The target is the endoribonuclease HigB, the RNA-cleaving toxin of a bacterial toxin–antitoxin system.

Target sequence: MIKSFRHKGLKRFYSSGSTAGIQVDHAKKLRMQLAALDTAISVEDMDIPGFRLHPLKGKDKGRWSIWVNGNWRMTFEFRDGNAYILDYEDYH

The binder is a 115-residue nanobody (VHH), numbered sequentially along its chain rather than by an antibody scheme.

Starting sequence: QVQLQESGGGLVQPGGSLRLSCAASGSIGRFFLMGWYRQPPGKQREWVATIYDTGRTNYADSVKGRFAISRDNAKNTVYLQMNDLKPEDTAVYYCNAISEDDLSWGQGTQVTVSS

Folding the sequences together gives this model.
Amino acid sequence: MIKSFRHKGLKRFYSSGSTAGIQVDHAKKLRMQLAALDTAISVEDMDIPGFRLHPLKGKDKGRWSIWVNGNWRMTFEFRDGNAYILDYEDYH
Amino acid sequence: QVQLQESGGGLVQPGGSLRLSCAASGSIGRFFLMGWYRQPPGKQREWVATIYDTGRTNYADSVKGRFAISRDNAKNTVYLQMNDLKPEDTAVYYCNAISEDDLSWGQGTQVTVSS
């Protein structure tokens, strides 16, 4: 289950469908990723073709990344069957 | 291009059972997961159950032990067996599917559990 967000625009998109805080051309992929993440009970449930699930390293150790489009990622912590601190980031 | 159609909803007494079906049609594609959601009157849509292409299943805590999701890959159909139904299970039930290219939703089927 999704429990918390860091990114306000992503939270608004999840809660209401408003695209005001995200890139509109990402909306379809983000909706797929949010739906999958909302039903996941282990992080391996997110190992879906095209999502490119991988753990982050360094200062972001303990977080996971999935690929949205281009340089953009959705990132999150996953513990005890829940996703926390969802972010939506442009990785240069 | 994928169309989902729910069926099997209806009126049932508390403690009763219903079996919902969700048939997929349209463009051929691999579904990575299919699931059920519900929208109770005046509330937001909530997740109920998911089945993955591996056969693995996940359930919301509120339905564990009462509901069972299953899949017939030959028919591209997912089922939700609902047992020991309670008034709080009253909702419009929607199926969805995640494929390689899309997230698809059905139009919904009404389940009413009347005391």
């Amino acid at each position: 289950m999704i429990k918390s967000f860091r990114h306000k625009g992503l939270k608004r998109f999840y809660s209401s469908g408003s695209t005001a805080g995200i890139q509109v051309d990402h909306a379809k992929k983000l909706r797929m990723q949010l739906a999958a993440l909302d039903t996941a009970i282990s992080v391996e449930d997110m190992d879906i073709p095209g999502f490119r699930l991988h753990p982050l390293k360094g200062k972001d150790k303990g977080r996971w990344s999935i690929w949205v489009n281009g340089n953009w990622r959705m990132t999150f912590e996953f513990r005890d069957g829940n996703a926390y601190i969802l972010d939506y980031e442009d990785y240069h | 291009q994928v169309q989902l159609q729910e069926s099997g909803g209806g009126l049932v007494q508390p403690g009763g059972s219903l079996r919902l079906s969700c048939a997929a049609s349209g463009s051929i594609g691999r579904f990575f997961l299919m699931g059920w959601y519900r929208q109770p009157p005046g509330k937001q849509r909530e997740w109920v159950a998911t089945i993955y292409d591996t056969g693995r299943t996940n359930y919301a805590d509120s339905v564990k032990g009462r509901f069972a999701i299953s899949r017939d890959n030959a028919k591209n159909t997912v089922y939700l067996q609902m047992n020991d139904l309670k008034p709080e299970d009253t909702a419009v039930y929607y199926c969805n599917a995640i494929s390689e290219d899309d997230l698809s939703w059905g139009q919904g089927t009404q389940v009413t559990v009347s005391s």

The site on HigB combines helical residues K28, R31, M32, A35, A36, D38, T39 and D45 with loop residues A40, I41, S42, I48, P49 and F51. All structures and binding effects described here come from computation, not experiment. Each step mutates the current lead, initially the starting nanobody, and is compared with it.

## Step 1: F32H

What happens when CDR1 receives the mutation F32H?

Prediction: Binding is essentially unchanged in silico, and the starting design remains the lead. The binder's histidine rests against the target's I48 and P49, just as phenylalanine does. A smaller, more polar flat ring seems able to cover the same nonpolar patch.

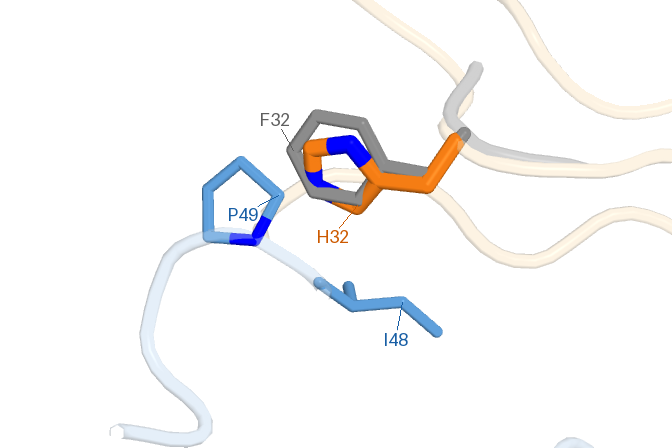
F32H beside target I48 and P49, with the old side chain gray, the new one orange and target residues blue. In every panel, a dashed line is a polar contact in that particular model; some don't hold up in repeat predictions, and the text doesn't count them.

## Step 2: N58R and L103I

How does the design fare with N58R in CDR2 and L103I in CDR3?

Prediction: The pair causes a large predicted loss and is dropped. In the lead, N58 hydrogen-bonds to the target's T39 backbone and D45 while touching I41, and L103 lies against target R31, M32 and A35. The variant has no reliable modelled placement. Arginine may be too long for asparagine's niche, but neither mutation is isolated.

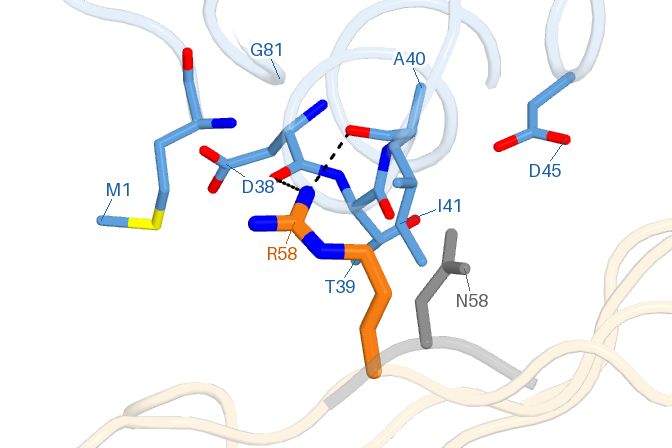
N58R with nearby target residues, including T39, I41 and D45.

## Step 3: R56K

Does the CDR2 mutation R56K change anything?

Prediction: The variant is predicted to bind more tightly and becomes the current lead. Arginine forms a salt bridge with target D45. Lysine keeps it, settles against D45 and adds a hydrogen bond to target S42, while binder Y52 gains one to the target's T39 backbone. The slimmer charged group probably fits this polar corner better.

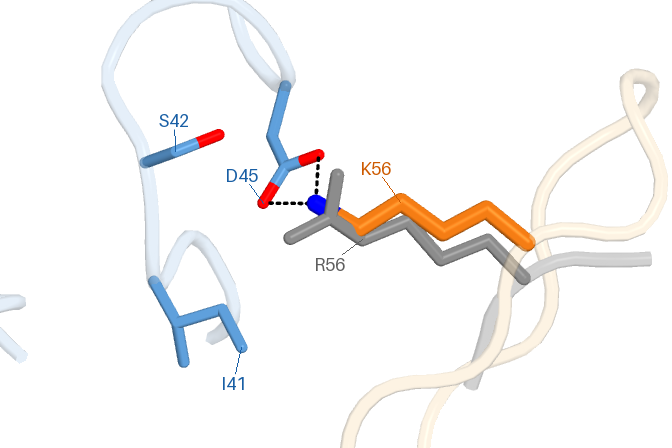
R56K near target I41, S42 and D45.

## Step 4: R30F and T50L

What follows from combining R30F in CDR1 with T50L in CDR2?

Prediction: The design underperforms badly in silico and is discarded. Binder R30 only grazes target P49 in the lead, whereas T50 sits against target T39. Leucine might crowd that spot, but with no dependable structure for the variant, the effect of R30F cannot be excluded.

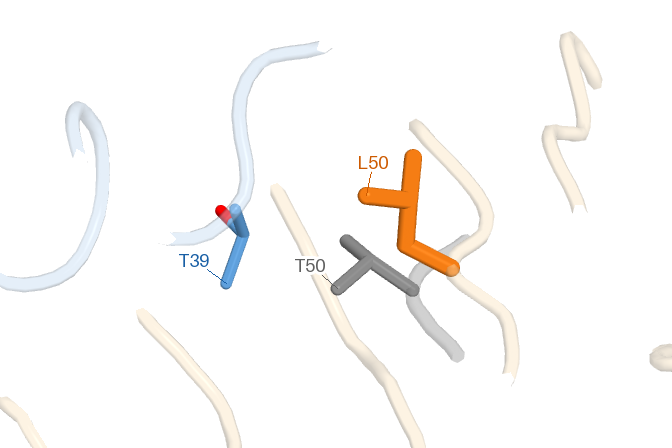
T50L next to target T39.

## Step 5: D53N and K56R

What is the effect of D53N and K56R, both in CDR2?

Prediction: The result is a predicted loss, so the lead stays. Binder position 53 has no lasting target contact with either side chain. R56 keeps the salt bridge to target D45 but lacks lysine's hydrogen bond to S42, and binder L103 loses touch with target A35. This agrees with the preference for lysine in step 3, although D53N may contribute.

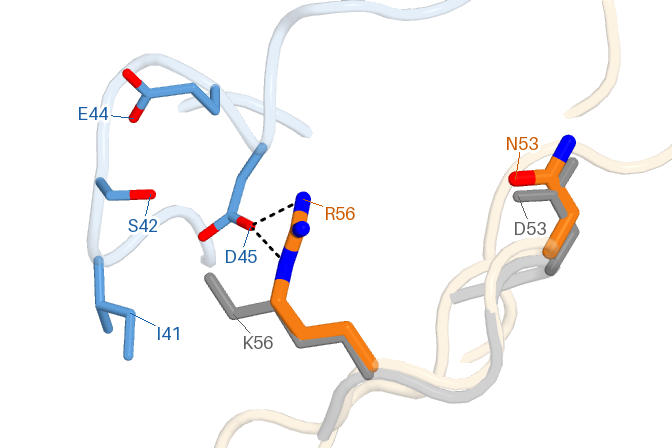
K56R and D53N, with target I41, S42, E44 and D45.

## Step 6: F32H

How does F32H behave in CDR1 now that the lead carries K56?

Prediction: Modelled binding stays about level, and the mutation is not kept. Either ring meets the target's I48 and P49, which again suggests that shape matters more here than strict hydrophobicity.

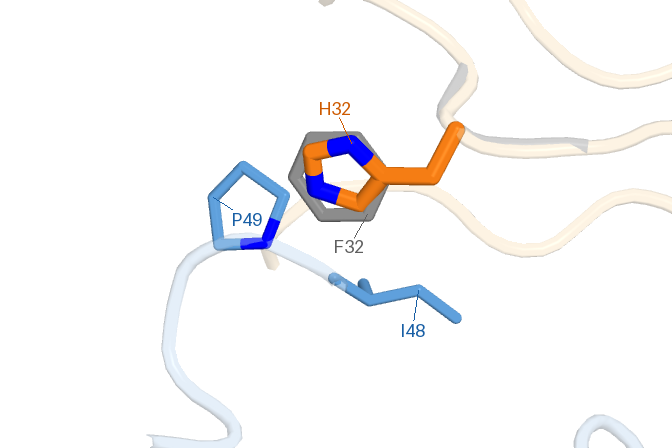
F32H alongside target I48 and P49.

## Step 7: N58V and S99M

Where do N58V in CDR2 and S99M in CDR3 take the design?

Prediction: It is predicted to bind far more weakly, and both mutations are dropped. The complex cannot be modelled with confidence. Valine's side chain cannot reproduce N58's hydrogen bonds to the target's T39 backbone and D45, a plausible cause. S99 merely brushes target M32 in the lead, and methionine's share in the loss is unknown.

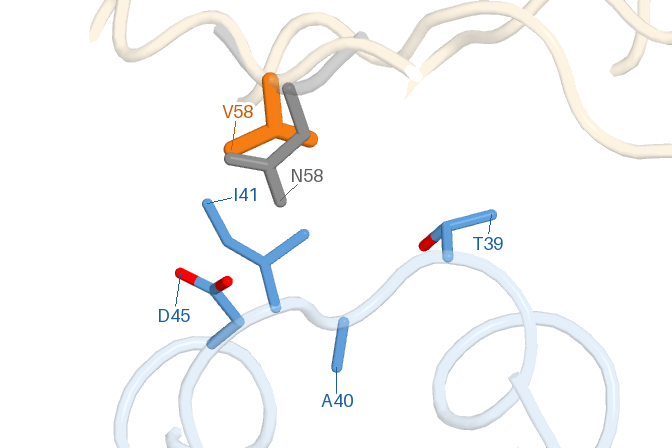
N58V among target T39, A40, I41 and D45.

## Step 8: F32R and L103W

What do F32R in CDR1 and L103W in CDR3 do together?

Prediction: They bring a large predicted loss and are not retained. Binder R32 still meets target I48 and P49 and adds a hydrogen bond to the P49 backbone. W103 extends leucine's contacts with target R31 and A35 to M32, and the binder's D101 backbone gains a hydrogen bond to target K28.

However, binder I98 loses target A35 and A36. Bulky tryptophan may prop CDR3 away from the helix, though F32R could also be responsible. New contacts do not guarantee a better fit.

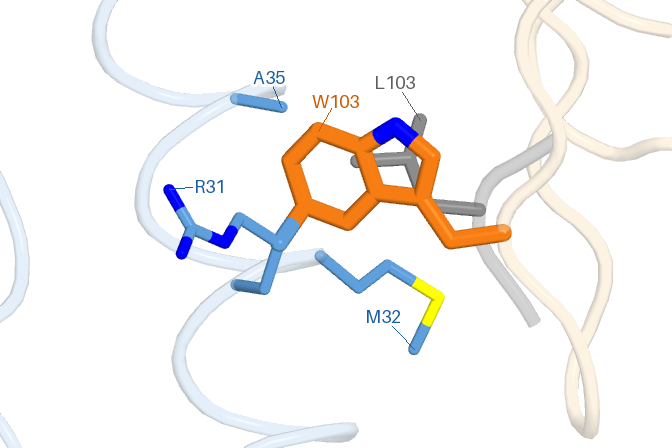
L103W against target R31, M32 and A35.

## Step 9: N58Y and D102W

How does the nanobody respond to N58Y in CDR2 and D102W in CDR3?

Prediction: It severely underperforms the current lead in silico and is set aside. No trustworthy binding geometry emerges. Tyrosine can hydrogen-bond, but its hydroxyl probably reaches too far to replace N58's amide at target T39 and D45. D102W also removes an acidic side chain lying against target K28, so the cause is unresolved.

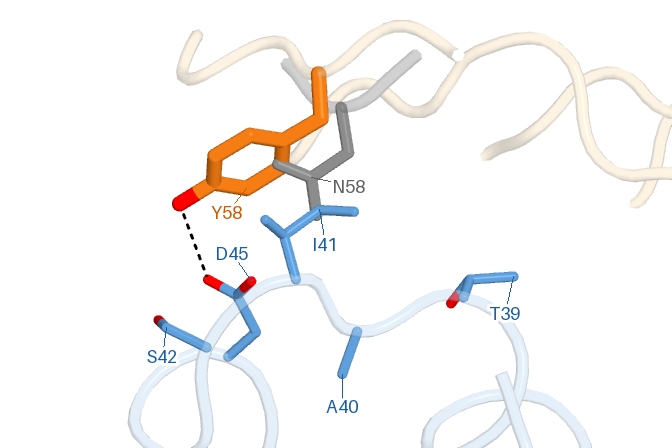
N58Y near target T39, I41, S42 and D45.

## Step 10: L33T

What does the single CDR1 mutation L33T do?

Prediction: Predicted binding drops sharply, so leucine stays. L33 only lightly touches target A36, T39 and I48 in the lead, yet the threonine variant has no credible docked position. Those contacts alone do not explain so large an effect. Leucine may fill nonpolar space or support neighbouring binder loops in a way that shorter, polar threonine cannot.

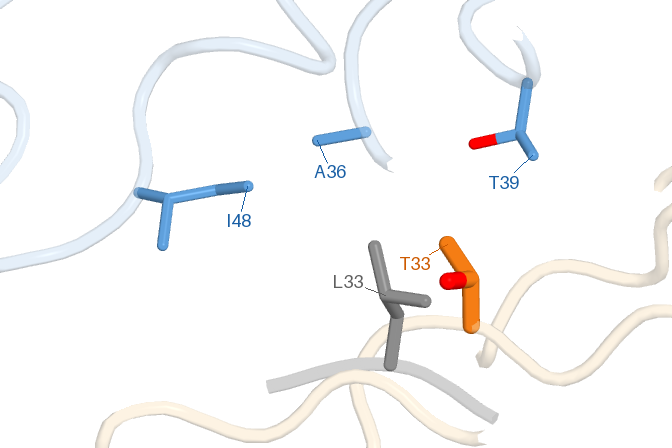
L33T with target A36, T39 and I48.

## Step 11: F32I and L103I

What happens with isoleucine in both CDR1 and CDR3, through F32I and L103I?

Prediction: This variant is predicted to bind more weakly and is dropped. Binder I32 keeps target I48 but misses P49, while I103 trades target R31 and A35 for M32. Binder Y52 also loses its hydrogen bond to the target's T39 backbone, and K56 sits less snugly against target D45. Branching near the backbone may suit one or both positions poorly, even though both stay hydrophobic.

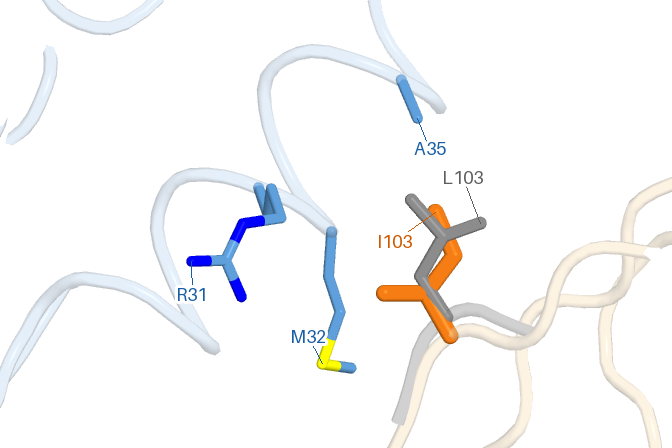
L103I beside target R31, M32 and A35.

## Step 12: T57I and I98L

How do T57I in CDR2 and I98L in CDR3 compare with the lead?

Prediction: The pair outperforms it in silico, and both mutations enter the new lead. Binder position 57 has no persistent target contact before or after. L98 keeps target M32 but gives up isoleucine's contacts with A35 and A36, and binder D102 loosens from target K28. These contacts do not explain the gain, and neither mutation can be credited alone.

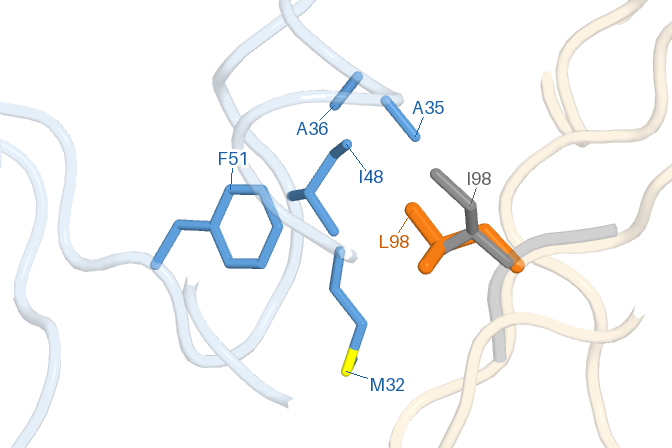
I98L with target M32, A35, A36, I48 and F51.

## Step 13: N58W and D102M

What comes of N58W in CDR2 together with D102M in CDR3?

Prediction: A large predicted loss leaves the lead in place. The variant's position on HigB is uncertain. D102 now only skims target K28 and M32 in the lead, whereas N58 still hydrogen-bonds to target T39 and D45. Replacements at 58 that are charged, nonpolar or aromatic all accompany heavy losses, suggesting a need for the compact amide, though each comes with a second mutation.

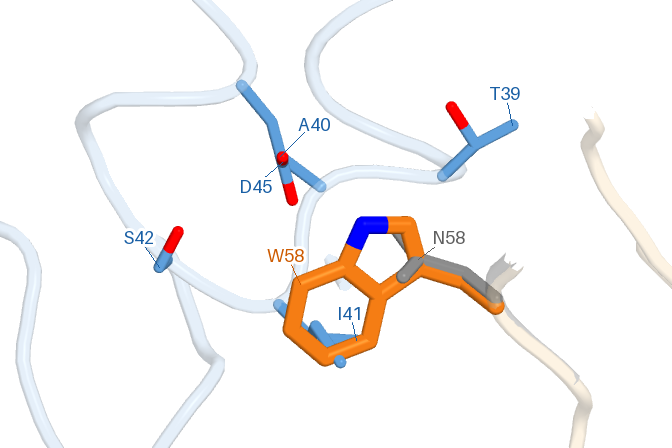
N58W laid onto the earlier design's pose, near target T39, I41, S42 and D45.

## Step 14: F32Y and S99T

Do F32Y in CDR1 and S99T in CDR3 shift the balance?

Prediction: There is no appreciable predicted change, and neither is carried forward. Tyrosine covers target I48 and P49 as phenylalanine does, and threonine, like serine, just grazes target M32. Binder D102 regains contact with target K28 without evident benefit. Both substitutions largely preserve shape, which probably explains the tolerance.

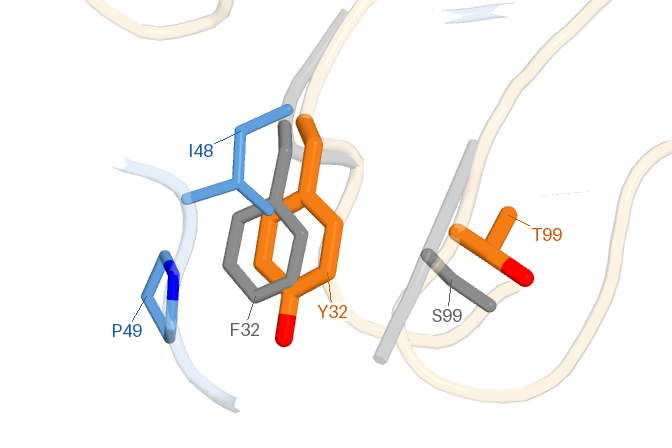
F32Y and S99T, with target I48 and P49.

## Step 15: T50H and K56N

What is expected from the CDR2 pair T50H and K56N?

Prediction: Much weaker binding is expected, and the pair is discarded. No convincing complex is modelled. Short, neutral asparagine cannot keep K56's salt bridge to target D45 and may not reach S42. Histidine could crowd target T39 where the binder's T50 fits, as proposed for leucine in step 4. Either change might suffice.

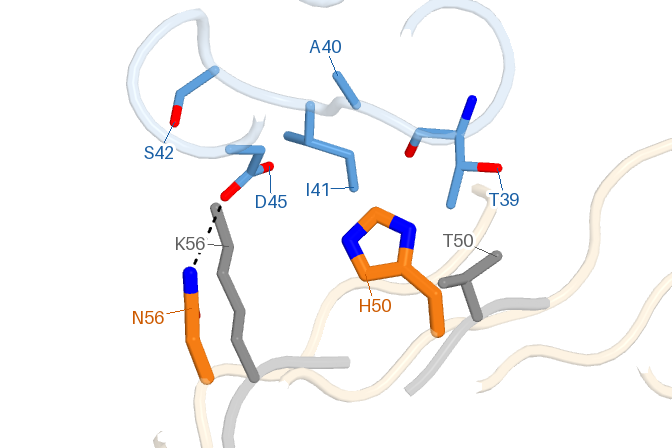
T50H and K56N near target T39, I41, S42 and D45.

## Step 16: S99R and L103A

How does the design do with S99R and L103A in CDR3?

Prediction: It underperforms by a wide margin in silico, so the lead is unchanged. R99, like serine, makes only glancing contact with target M32. A103 gives up leucine's contacts with target R31 and A35 and scarcely reaches M32, while framework W47 loses a contact with target M1. Lost nonpolar coverage is a likely cause, although added positive charge near the target's K28 and R31 could also hurt.

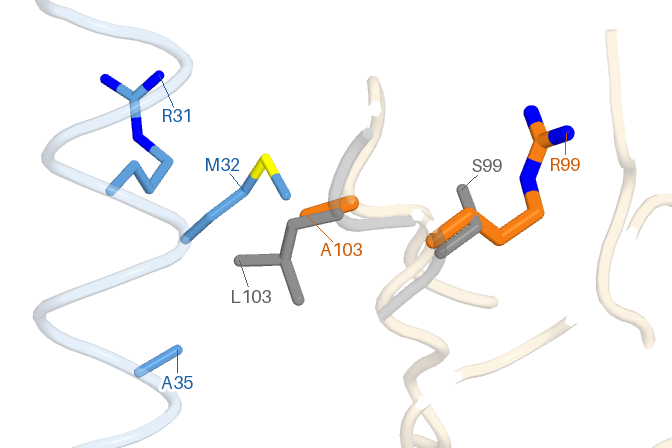
L103A and S99R, with target R31, M32 and A35.

## Step 17: L98T

What results from L98T alone in CDR3?

Prediction: The mutation produces a large predicted loss and is not kept. The nanobody shifts on HigB, with T98 meeting target A35 where leucine meets M32. Binder F32 leaves target P49 for M32 and A36, and binder L33 picks up target A35. Binder Y52 loses its hydrogen bond to the target's T39 backbone and its contact with D45. A larger nonpolar side chain at 98, leucine or isoleucine, appears to hold the whole interface in register.

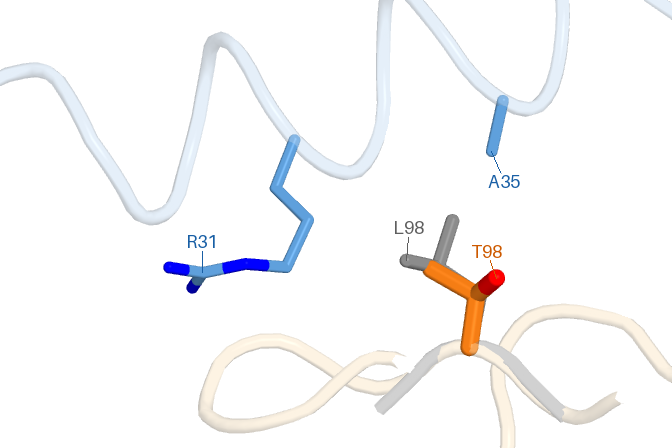
L98T near target R31 and A35, with the old binder laid onto the new pose.

## Step 18: F32I and D102Y

What is the outcome of F32I in CDR1 with D102Y in CDR3?

Prediction: The variant underperforms in silico and is dropped. Binder I32 retains both target I48 and P49 this time, and Y102 is as marginal as aspartate at target K28 and M32. Binder E100 gains contact with target P49, and the D101 backbone hydrogen-bonds to target K28.

Against that, binder L103 loses target R31, and Y52 loses its hydrogen bond to the target's T39 backbone. That bond disappears in both F32I variants, hinting that a ring at binder position 32 helps seat CDR2.

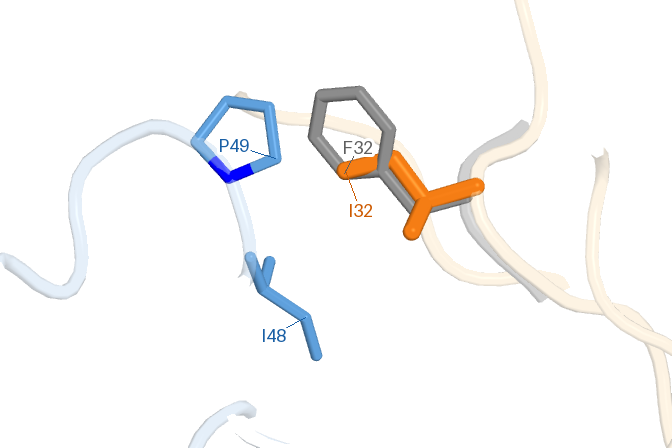
F32I beside target I48 and P49.

## Step 19: F32H and T54S

What happens when F32H in CDR1 is paired with T54S in CDR2?

Prediction: The pair gives a predicted gain and becomes the current lead. H32 preserves phenylalanine's contacts with target I48 and P49, and binder position 54 has no stable target contact either way. Binder L33 closes onto target A36 and D102 onto target K28, while W47 leaves target M1. F32H alone is neutral in earlier leads, so the gain may reflect T54S, the combination or the changed background.

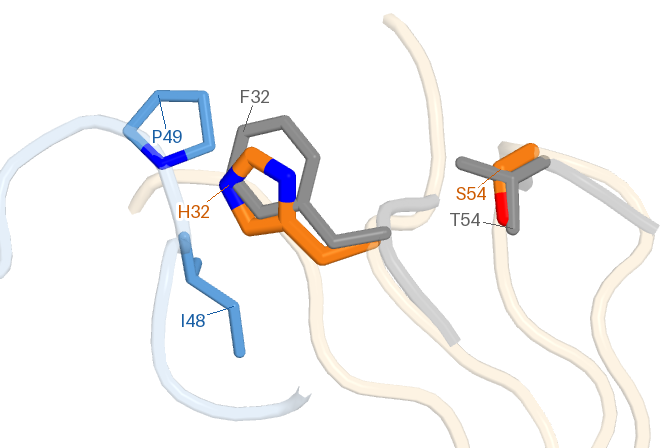
F32H and T54S, with target I48 and P49.

## The resulting design

The best design overall comes from step 19 and carries F32H, T54S, R56K, T57I and I98L. It far outperforms the starting nanobody in silico, and its interface is modelled with confidence.

Final sequence: QVQLQESGGGLVQPGGSLRLSCAASGSIGRFHLMGWYRQPPGKQREWVATIYDSGKINYADSVKGRFAISRDNAKNTVYLQMNDLKPEDTAVYYCNALSEDDLSWGQGTQVTVSS

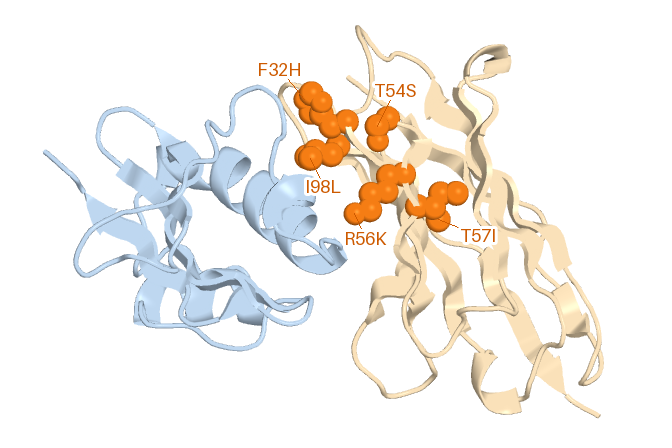
The whole final complex, with HigB pale blue, the nanobody pale orange and side chains that differ from the start as orange spheres.

## What HigB wants from a binder

Around target T39, S42 and D45, the predictions favor a closely fitted polar network from CDR2. Binder N58 and Y52 supply hydrogen bonds, and lysine at 56 does better than arginine, reaching both S42 and D45. Binder W47 and the small T50 sit against target T39.

Along the target's M32, A35 and A36, they favor medium-sized nonpolar side chains, with leucine at binder positions 33, 98 and 103. Over target I48 and P49, they favor a flat ring at binder position 32: histidine, phenylalanine or tyrosine. Binder D102 makes an intermittent contact with target K28, and any benefit from S54 or I57 is probably indirect.

The clearest changes to avoid are threonine at binder 33 or 98, each a large predicted loss on its own. Paired mutations argue, less directly, against replacing N58, enlarging T50, removing the charge at 56, putting isoleucine or arginine at 32, or exchanging L103 for alanine, isoleucine or tryptophan.